The target is a bacterial nucleotidyltransferase: MTPDDDVPDLTAFESALSRLTDALAQSKSEWVRDASIQRFEFTIELAWKAVARFARREGIECVSPRQAFRAAFKLGWIEDDDVWLAMVEDRNFTSHTYNEGLAEQLYARLPRYQEAQSQLLERLRQLW

The starting binder is a nanobody: QVKLEESGGGLVQAGGSLRLSCAASGRTFSLFLMGWFRQTPGKERELVAAIHWRDGRTHYADSVKGRFTISRDNAKSTVYLQMNSLKPEDTAVYYCAAVLPYSEDDYWGPGTQVTVSS

Backbone model:
């Protein structure tokens, strides 16, 4: 048993991302679209909290998703700051509306978002 | 954290009507989306109708538009499927399903059989 067992647990983020990946592999329907958006919102919540825990080990305190992903960019954990800030914006707007057009636009972006989150998960695993 | 239980299935003659109910229990104040799927042996499960919990927006499969109506009673945490002008092709096991916000998975009931005889 190693003495340093406070390494942030990525299990929740990994599980949520796996479920999003599975949802995006299904044939499109209004149900799959709307369910996938809920899975995406969950992945972003878990992603930024995981980043915040890793950033704290580097002496950086993050209290919002934007702070967390900007820190991840400066620390070299993510390559494309703009994609991650777009994810944060998309997560925020879906909580305010059940607009079919916005849901379709977000759904179309989810594969790119899933890919970016997979890369982040891989990067975080390598840090410890 | 949501349990779903369907009722109202049974045998009905073609042209008849049935009303399915799905009662949700548990963390029902968090419901986001509920709906009905159906499945016949040897085929994939298909969406029949869905309703967004807060604003009541609905979606229907083309095969049931004009014949089926989904509705909700938020106070009872229950959704209904009114099925009119039933056809033998509507014969299936009908499943209630739900999505919660920030959900990892869908929730499913055990299903109820609907049989439409000619």
């Amino acid at each position: 048993m190693t003495p340093d067992d406070d390494v942030p647990d990525l299990t929740a983020f990994e599980s949520a991302l796996s479920r999003l990946t599975d949802a995006l592999a299904q044939s499109k329907s209004e149900w799959v679209r709307d369910a996938s958006i809920q899975r995406f919102e969950f992945t972003i919540e878990l992603a930024w909290k995981a980043v915040a825990r890793f950033a704290r080990r580097e002496g950086i305190e993050c209290v919002s998703p934007r702070q967390a992903f900007r820190a991840a960019f400066k620390l070299g954990w993510i390559e494309d700051d703009d994609v991650w800030l777009a994810m944060v914006e998309d997560r925020n707007f879906t909580s305010h509306t059940y607009n079919e057009g916005l849901a379709e636009q977000l759904y179309a972006r989810l594969p790119r978002y899933q890919e970016a989150q997979s890369q982040l998960l891989e990067r975080l695993r390598q840090l410890w | 954290q949501v349990k779903l239980e369907e009722s109202g299935g049974g045998l009905v003659q073609a042209g008849g009507s049935l009303r399915l109910s799905c009662a949700a229990s548990g963390r029902t104040f968090s419901l986001f989306l509920m709906g009905w799927f159906r499945q016949t042996p040897g085929k994939e499960r298909e969406l029949v109708a869905a309703i967004h919990w807060r604003d009541g927006r609905t979606h229907y499969a083309d095969s049931v538009k004009g014949r089926f109506t989904i509705s909700r009673d938020n106070a009872k945490s229950t959704v209904y499927l009114q099925m009119n002008s039933l056809k033998p092709e509507d014969t299936a096991v009908y499943y209630c399903a739900a999505v919660l916000p920030y959900s990892e998975d869908d929730y499913w009931g055990p299903g109820t059989q609907v049989t439409v005889s000619s």

The site is mostly helical. Target Trp31 sits among the binder's Leu33, Phe37, Leu47, Ala50, Ala97 and Val99. The binder's CDR2 loop meets target Asp34, Tyr98 and Glu100, while CDR3 reaches target Arg19, Gln38, Arg39 and Phe42. Residues are numbered sequentially along each chain, without an antibody numbering scheme.

Every structure and binding outcome here comes from prediction, with nothing measured. Each trial modifies the current lead, which at first is the starting nanobody.

## Trial 1: Positions 54, 98 and 99

What happens on changing binder Arg54 to Gly, Ala98 to Trp and Val99 to Trp?

Result: The calculation strongly disfavors the combination. In the lead, Arg54 has no stable contact, Ala98 grazes target Trp31, and Val99 rests against target Trp31, Ala35 and Gln38. The variant cannot be placed reliably. Two added indoles may crowd this region, but the three changes cannot be judged separately.

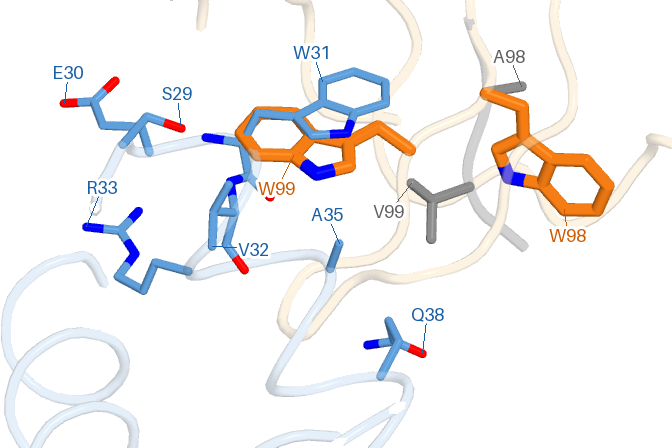
Val99 to Trp and Ala98 to Trp are overlaid on the earlier pose near target Trp31, Ala35 and Gln38, with old side chains gray, new ones orange and target residues blue. Throughout, dashed lines are the polar contacts of just the one model drawn; the text follows the consensus of the predictions, so the two can differ.

## Trial 2: Position 98

What does binder Ala98 to Gln do alone?

Result: It is predicted to bind far worse. Alanine only brushes target Trp31, yet glutamine leaves no dependable bound structure. This suggests there is little room for a longer side chain.

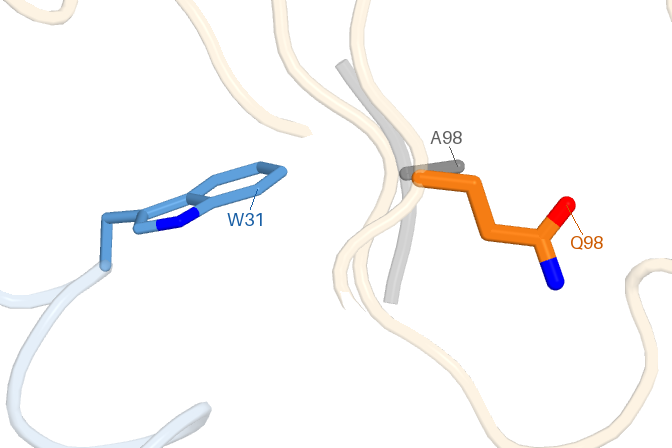
Ala98 to Gln is overlaid on the earlier pose beside target Trp31.

## Trial 3: Positions 57, 101 and 105

How does the binder fare with Arg57 to Tyr, Pro101 to Arg and Asp105 to Glu?

Result: The predicted effect is large and positive, and all three changes enter the current lead. Arg57 pairs with target Glu100 but also lies near the positive target Arg33. Tyrosine removes that likely repulsion, hydrogen bonds to Glu100 and keeps the packing against target Tyr98.

Arg101 adds a hydrogen bond to target Thr94, where proline only grazes target Gln38, while Glu105 gives up a salt bridge to target Arg19. Binder Phe32 gains packing against target Asp34 and Thr94, and binder Asp55 bonds to the backbone of target Tyr98. This trial cannot divide the credit.

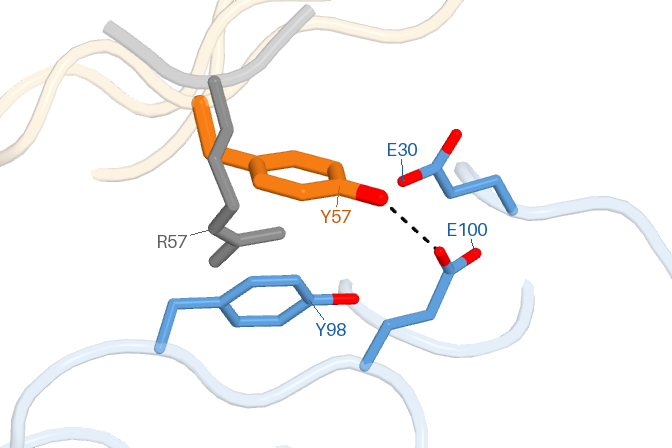
Arg57 to Tyr is shown with target Glu30, Tyr98 and Glu100.

## Trial 4: Position 33

What follows from binder Leu33 to Trp, in CDR1?

Result: Much worse binding is predicted. Leucine lies against target Trp31, and with tryptophan no convincing complex emerges. The larger ring probably competes for the space that the target's own ring needs.

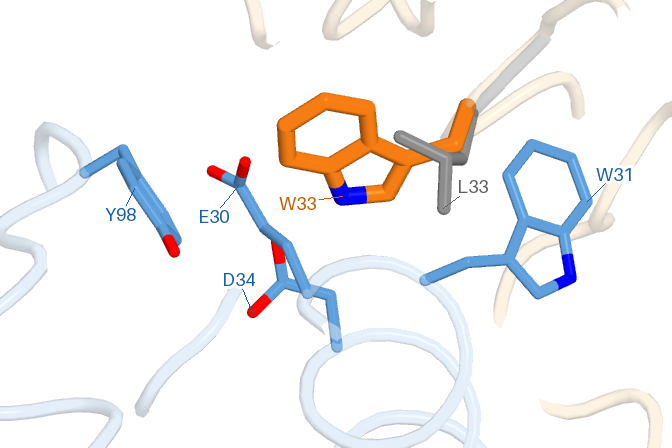
Leu33 to Trp is overlaid on the earlier pose near target Glu30, Trp31, Asp34 and Tyr98.

## Trial 5: Position 104

What follows from binder Glu104 to Val, in CDR3?

Result: The calculation favors valine, which is carried forward. Glutamate's hydrogen bond to target Ser15 goes, but valine keeps the packing against target Arg19 and Phe42 and adds Ala16. A backbone hydrogen bond shifts from target Arg39 to Arg19. Despite its arginines, this patch seems to suit a compact nonpolar group.

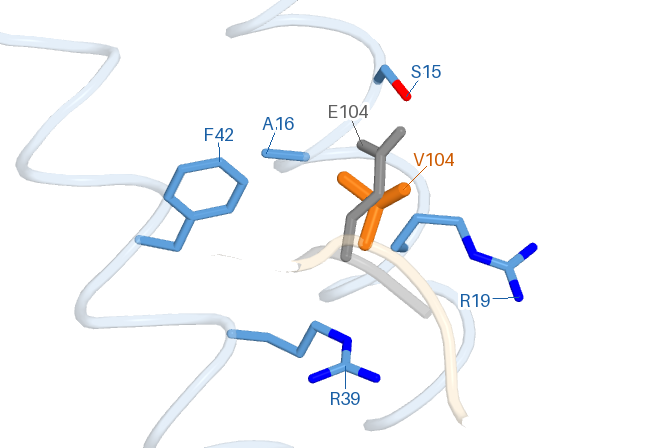
Glu104 to Val is shown among target Ser15, Ala16, Arg19, Arg39 and Phe42.

## Trial 6: Position 33

How does binder Leu33 to Tyr compare?

Result: Tyrosine is strongly disfavored by the calculation. Leucine's contact with target Trp31 gives way to an uncertain placement of the whole binder. As with tryptophan, aromatic bulk is the likely problem.

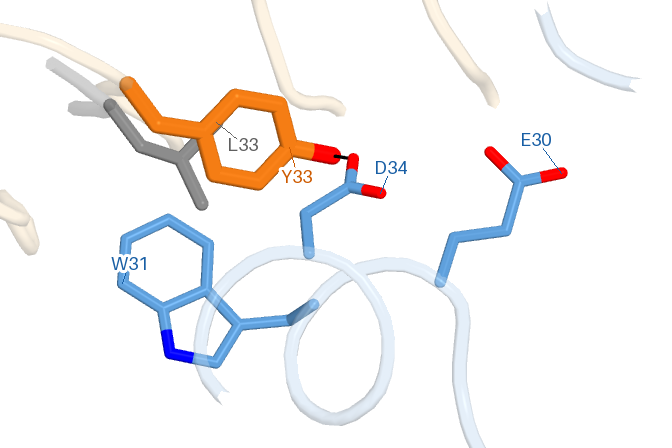
Leu33 to Tyr is shown with target Glu30, Trp31 and Asp34.

## Trial 7: Position 35

What is the effect of binder Gly35 to Leu, in CDR1?

Result: The predicted effect is sharply negative. Glycine hardly contacts target Trp31, and the leucine variant has no reliable bound arrangement. By lacking a side chain, glycine may leave room for the target's ring.

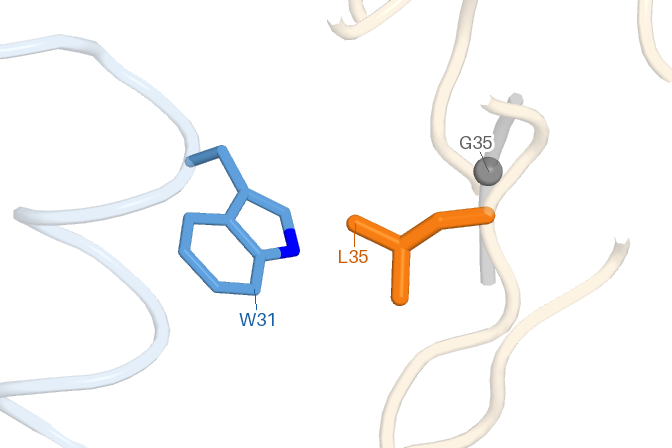
Gly35 to Leu is shown beside target Trp31.

## Trial 8: Position 57

What does binder Tyr57 to Ile do?

Result: This variant is predicted to bind worse. Isoleucine still meets target Tyr98 but loses both packing and the hydrogen bond with target Glu100. Binder Phe32 also parts from target Thr94, and binder Asp55 loses its backbone partner. Tyrosine's reach and hydroxyl may both matter.

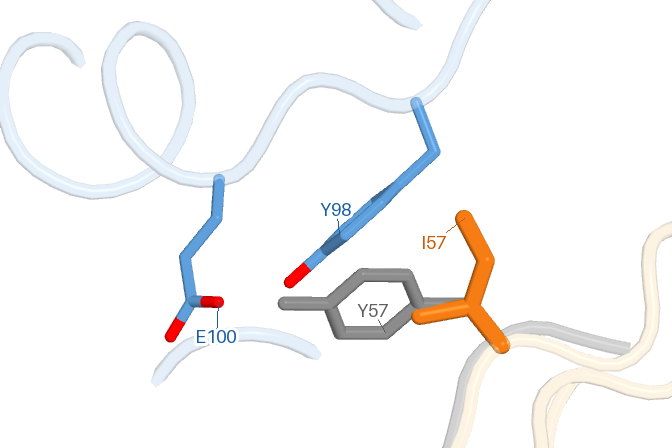
Tyr57 to Ile is shown with target Tyr98 and Glu100.

## Trial 9: Positions 32, 55 and 57

What comes of combining binder Phe32 to Asn, Asp55 to Trp and Tyr57 to Trp?

Result: Predicted binding is far worse. Asn32 keeps target Gln38 but loses Asp34 and Thr94. Trp55 trades a hydrogen bond for packing against target His96 and Tyr98. Trp57 bonds to target Asp34 instead of Glu100, and binder His52 and Asp106 lose their hydrogen bonds. The new packing apparently cannot compensate for the disturbed polar network.

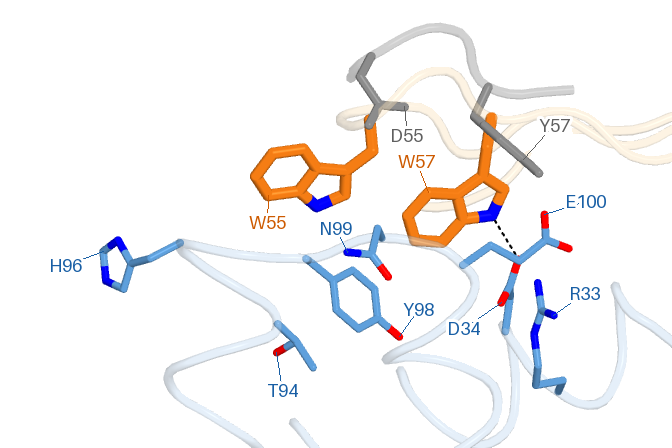
Tyr57 to Trp and Asp55 to Trp are shown near target Asp34, His96, Tyr98, Asn99 and Glu100.

## Trial 10: Position 102

How does binder Tyr102 to Asp, in CDR3, fare?

Result: The prediction is essentially unchanged, and the lead keeps tyrosine. Packing against target Phe42 fades, and binder Asp106 loses its bond to target Trp31. New backbone hydrogen bonds from binder Arg101 and Ser103 to target Gln38 may offset this.

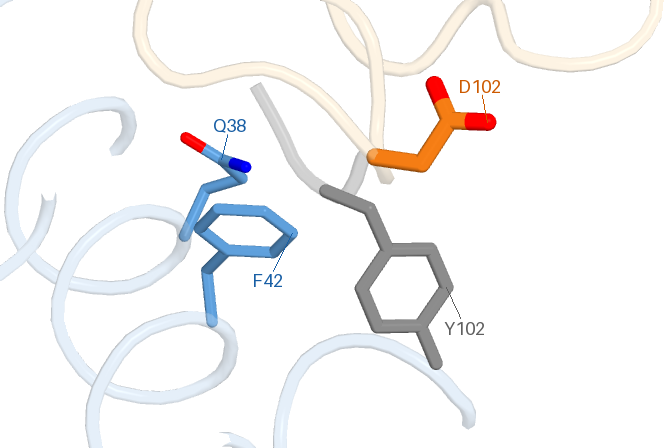
Tyr102 to Asp is shown with target Gln38 and Phe42.

## Trial 11: Position 101

What happens on returning binder Arg101 to Pro?

Result: The reversal is disfavored by the calculation. Arginine hydrogen bonds to both the backbone and side chain of target Thr94, whereas proline merely skims target Gln38. This isolates Arg101 as a contributor to the current lead, probably through those bonds.

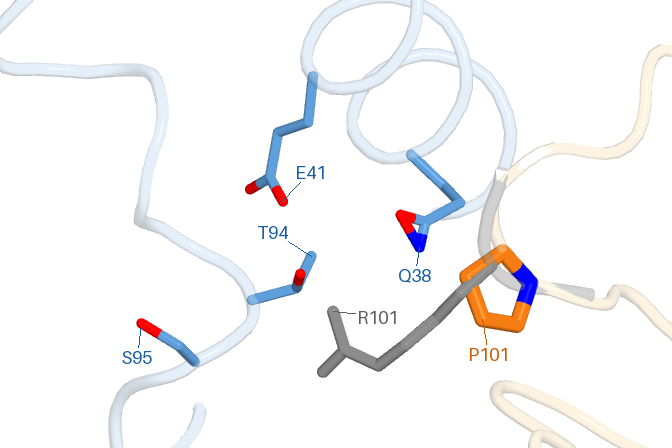
Arg101 to Pro is shown with target Gln38, Glu41, Thr94 and Ser95.

## Trial 12: Position 102

What about binder Tyr102 to Gly?

Result: The predicted effect is neutral, so the lead stands. Glycine makes only glancing contact with target Gln38 and Phe42, which suggests that tyrosine's packing against Phe42 adds little overall.

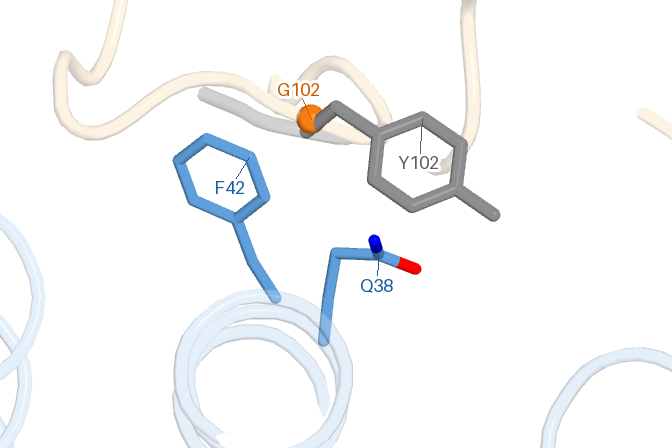
Tyr102 to Gly is shown with target Gln38 and Phe42.

## Trial 13: Position 102

What about binder Tyr102 to Arg?

Result: The variant is predicted to bind better and becomes the current lead. Arginine stays against target Phe42 and adds a salt bridge to target Glu45, despite the positive target Lys49 nearby. Binder Glu105 also pairs with target Arg19, and binder His59 meets target Tyr98. Since tyrosine, aspartate and glycine fare alike, the added charge pairing is a plausible explanation.

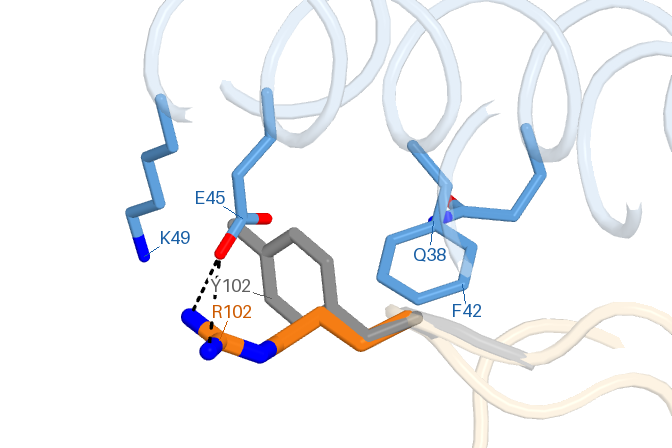
Tyr102 to Arg is shown with target Gln38, Phe42, Glu45 and Lys49.

## Trial 14: Positions 54, 57 and 104

How do binder Arg54 to Gln, Tyr57 to Glu and Val104 to Ile act together?

Result: Their predicted effect is strongly negative. Position 54 has little contact to lose. Glu57 lacks the hydrogen bond to target Glu100 and may repel it, while Ile104 keeps valine's packing but loses the backbone bond to target Arg39. Binder Arg101 gains a salt bridge to target Glu41, but binder Phe32, His59 and Glu105 lose contacts. No single change can be blamed.

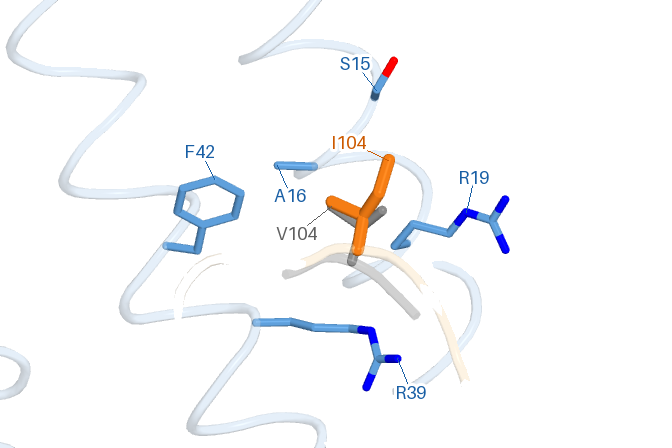
Val104 to Ile is shown among target Ser15, Ala16, Arg19, Arg39 and Phe42.

## Trial 15: Positions 52, 101 and 102

What results from binder His52 to Arg, Arg101 to Pro and Arg102 to Gly?

Result: The calculation heavily disfavors the set. Arg52 still touches target Tyr98 but lacks histidine's hydrogen bond to target Asp34. The other changes remove the bonds to target Thr94 and the salt bridge to target Glu45. Losses across CDR2 and CDR3 probably add up.

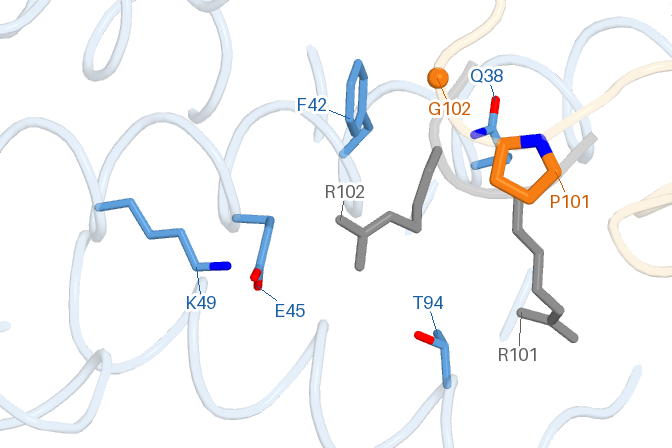
Arg102 to Gly and Arg101 to Pro are shown near target Gln38, Phe42, Glu45 and Thr94.

## Trial 16: Positions 32, 33 and 104

How does the binder respond to Phe32 to Val, Leu33 to Tyr and Val104 to Phe?

Result: It is predicted to bind much worse. The original residues lie against target Gln38, Trp31 and Phe42 respectively, among others, and the variant gives no trustworthy complex to compare. Tyr33 alone is strongly disfavored, so little can be inferred about the other two changes.

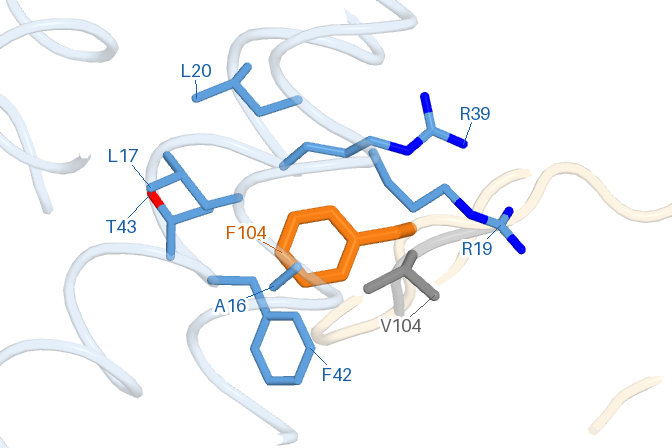
Val104 to Phe is overlaid on the earlier pose near target Ala16, Arg19, Arg39 and Phe42.

## Trial 17: Positions 32, 57 and 103

What happens with binder Phe32 to Leu, Tyr57 to Phe and Ser103 to Leu?

Result: The predicted effect is negative. Leu32 retains target Gln38 but loses Asp34 and Thr94. Phe57 rests against target Tyr98 and Glu100 without a hydroxyl for hydrogen bonding. Together these losses seem to outweigh gains such as Leu103's backbone bond to target Gln38.

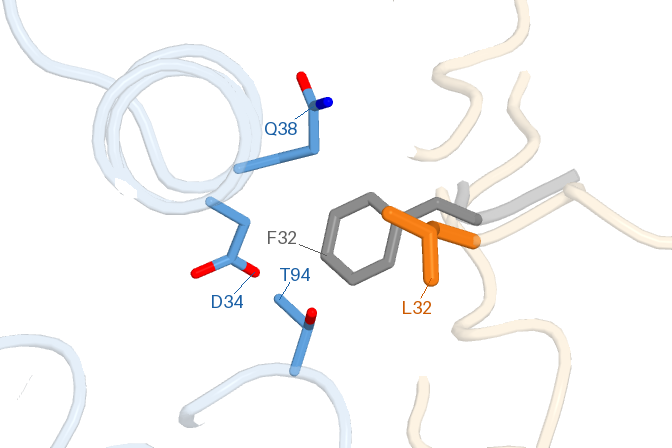
Phe32 to Leu is shown with target Asp34, Gln38 and Thr94.

## Trial 18: Position 54

What does binder Arg54 to Lys, in CDR2, do?

Result: Predicted binding stays about the same, and arginine remains. It only brushes target Thr94 and Ser95, and lysine likewise skims Ser95, as might be expected for a conservative swap at the interface's edge.

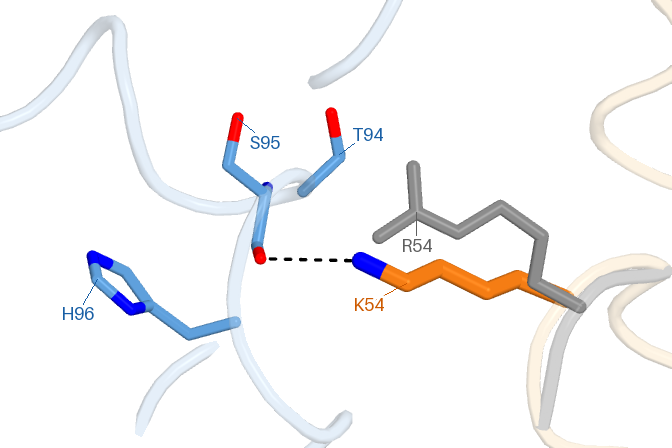
Arg54 to Lys is shown with target Thr94, Ser95 and His96.

## What the target wants

The best design overall comes from trial 13: QVKLEESGGGLVQAGGSLRLSCAASGRTFSLFLMGWFRQTPGKERELVAAIHWRDGYTHYADSVKGRFTISRDNAKSTVYLQMNSLKPEDTAVYYCAAVLRRSVEDYWGPGTQVTVSS

It carries Arg57 to Tyr, Pro101 to Arg, Tyr102 to Arg, Glu104 to Val and Asp105 to Glu. Its interface is confidently modelled, and it is predicted to bind far better than the start.

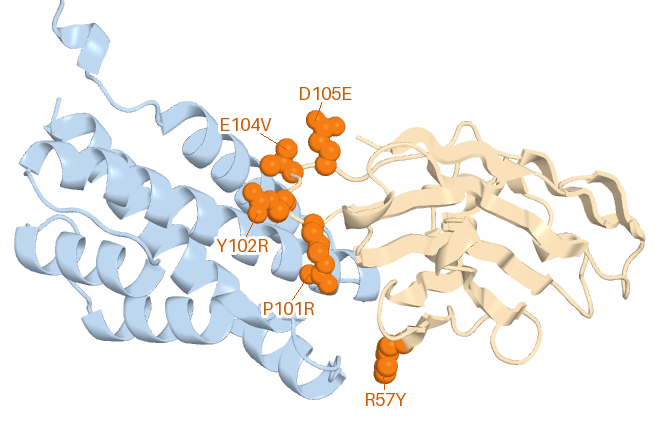
The final complex has the target in pale blue and the binder in pale orange, with side chains that differ from the start as orange spheres.

The predictions favor a close-fitting, largely nonpolar pocket for target Trp31, built from binder Leu33, Phe37, Leu47, Ala50, Ala97 and Val99, with Asp106 supplying a hydrogen bond.

Around that pocket, they favor tyrosine at binder position 57 to engage target Tyr98 and Glu100, arginine at 101 to hydrogen bond with target Thr94, and arginine at 102 to pair with target Glu45. A compact hydrophobic valine suits position 104, against target Ala16, Arg19 and Phe42. Binder Phe32 and His52 look worth keeping, though they are only changed in combinations, while position 54 accepts either arginine or lysine.

The main things the predictions advise against are extra bulk at binder positions 33, 35 and 98, and replacements at 57 that give up the hydrogen bond to target Glu100. A small residue that hardly touches the target may still matter for the space it leaves.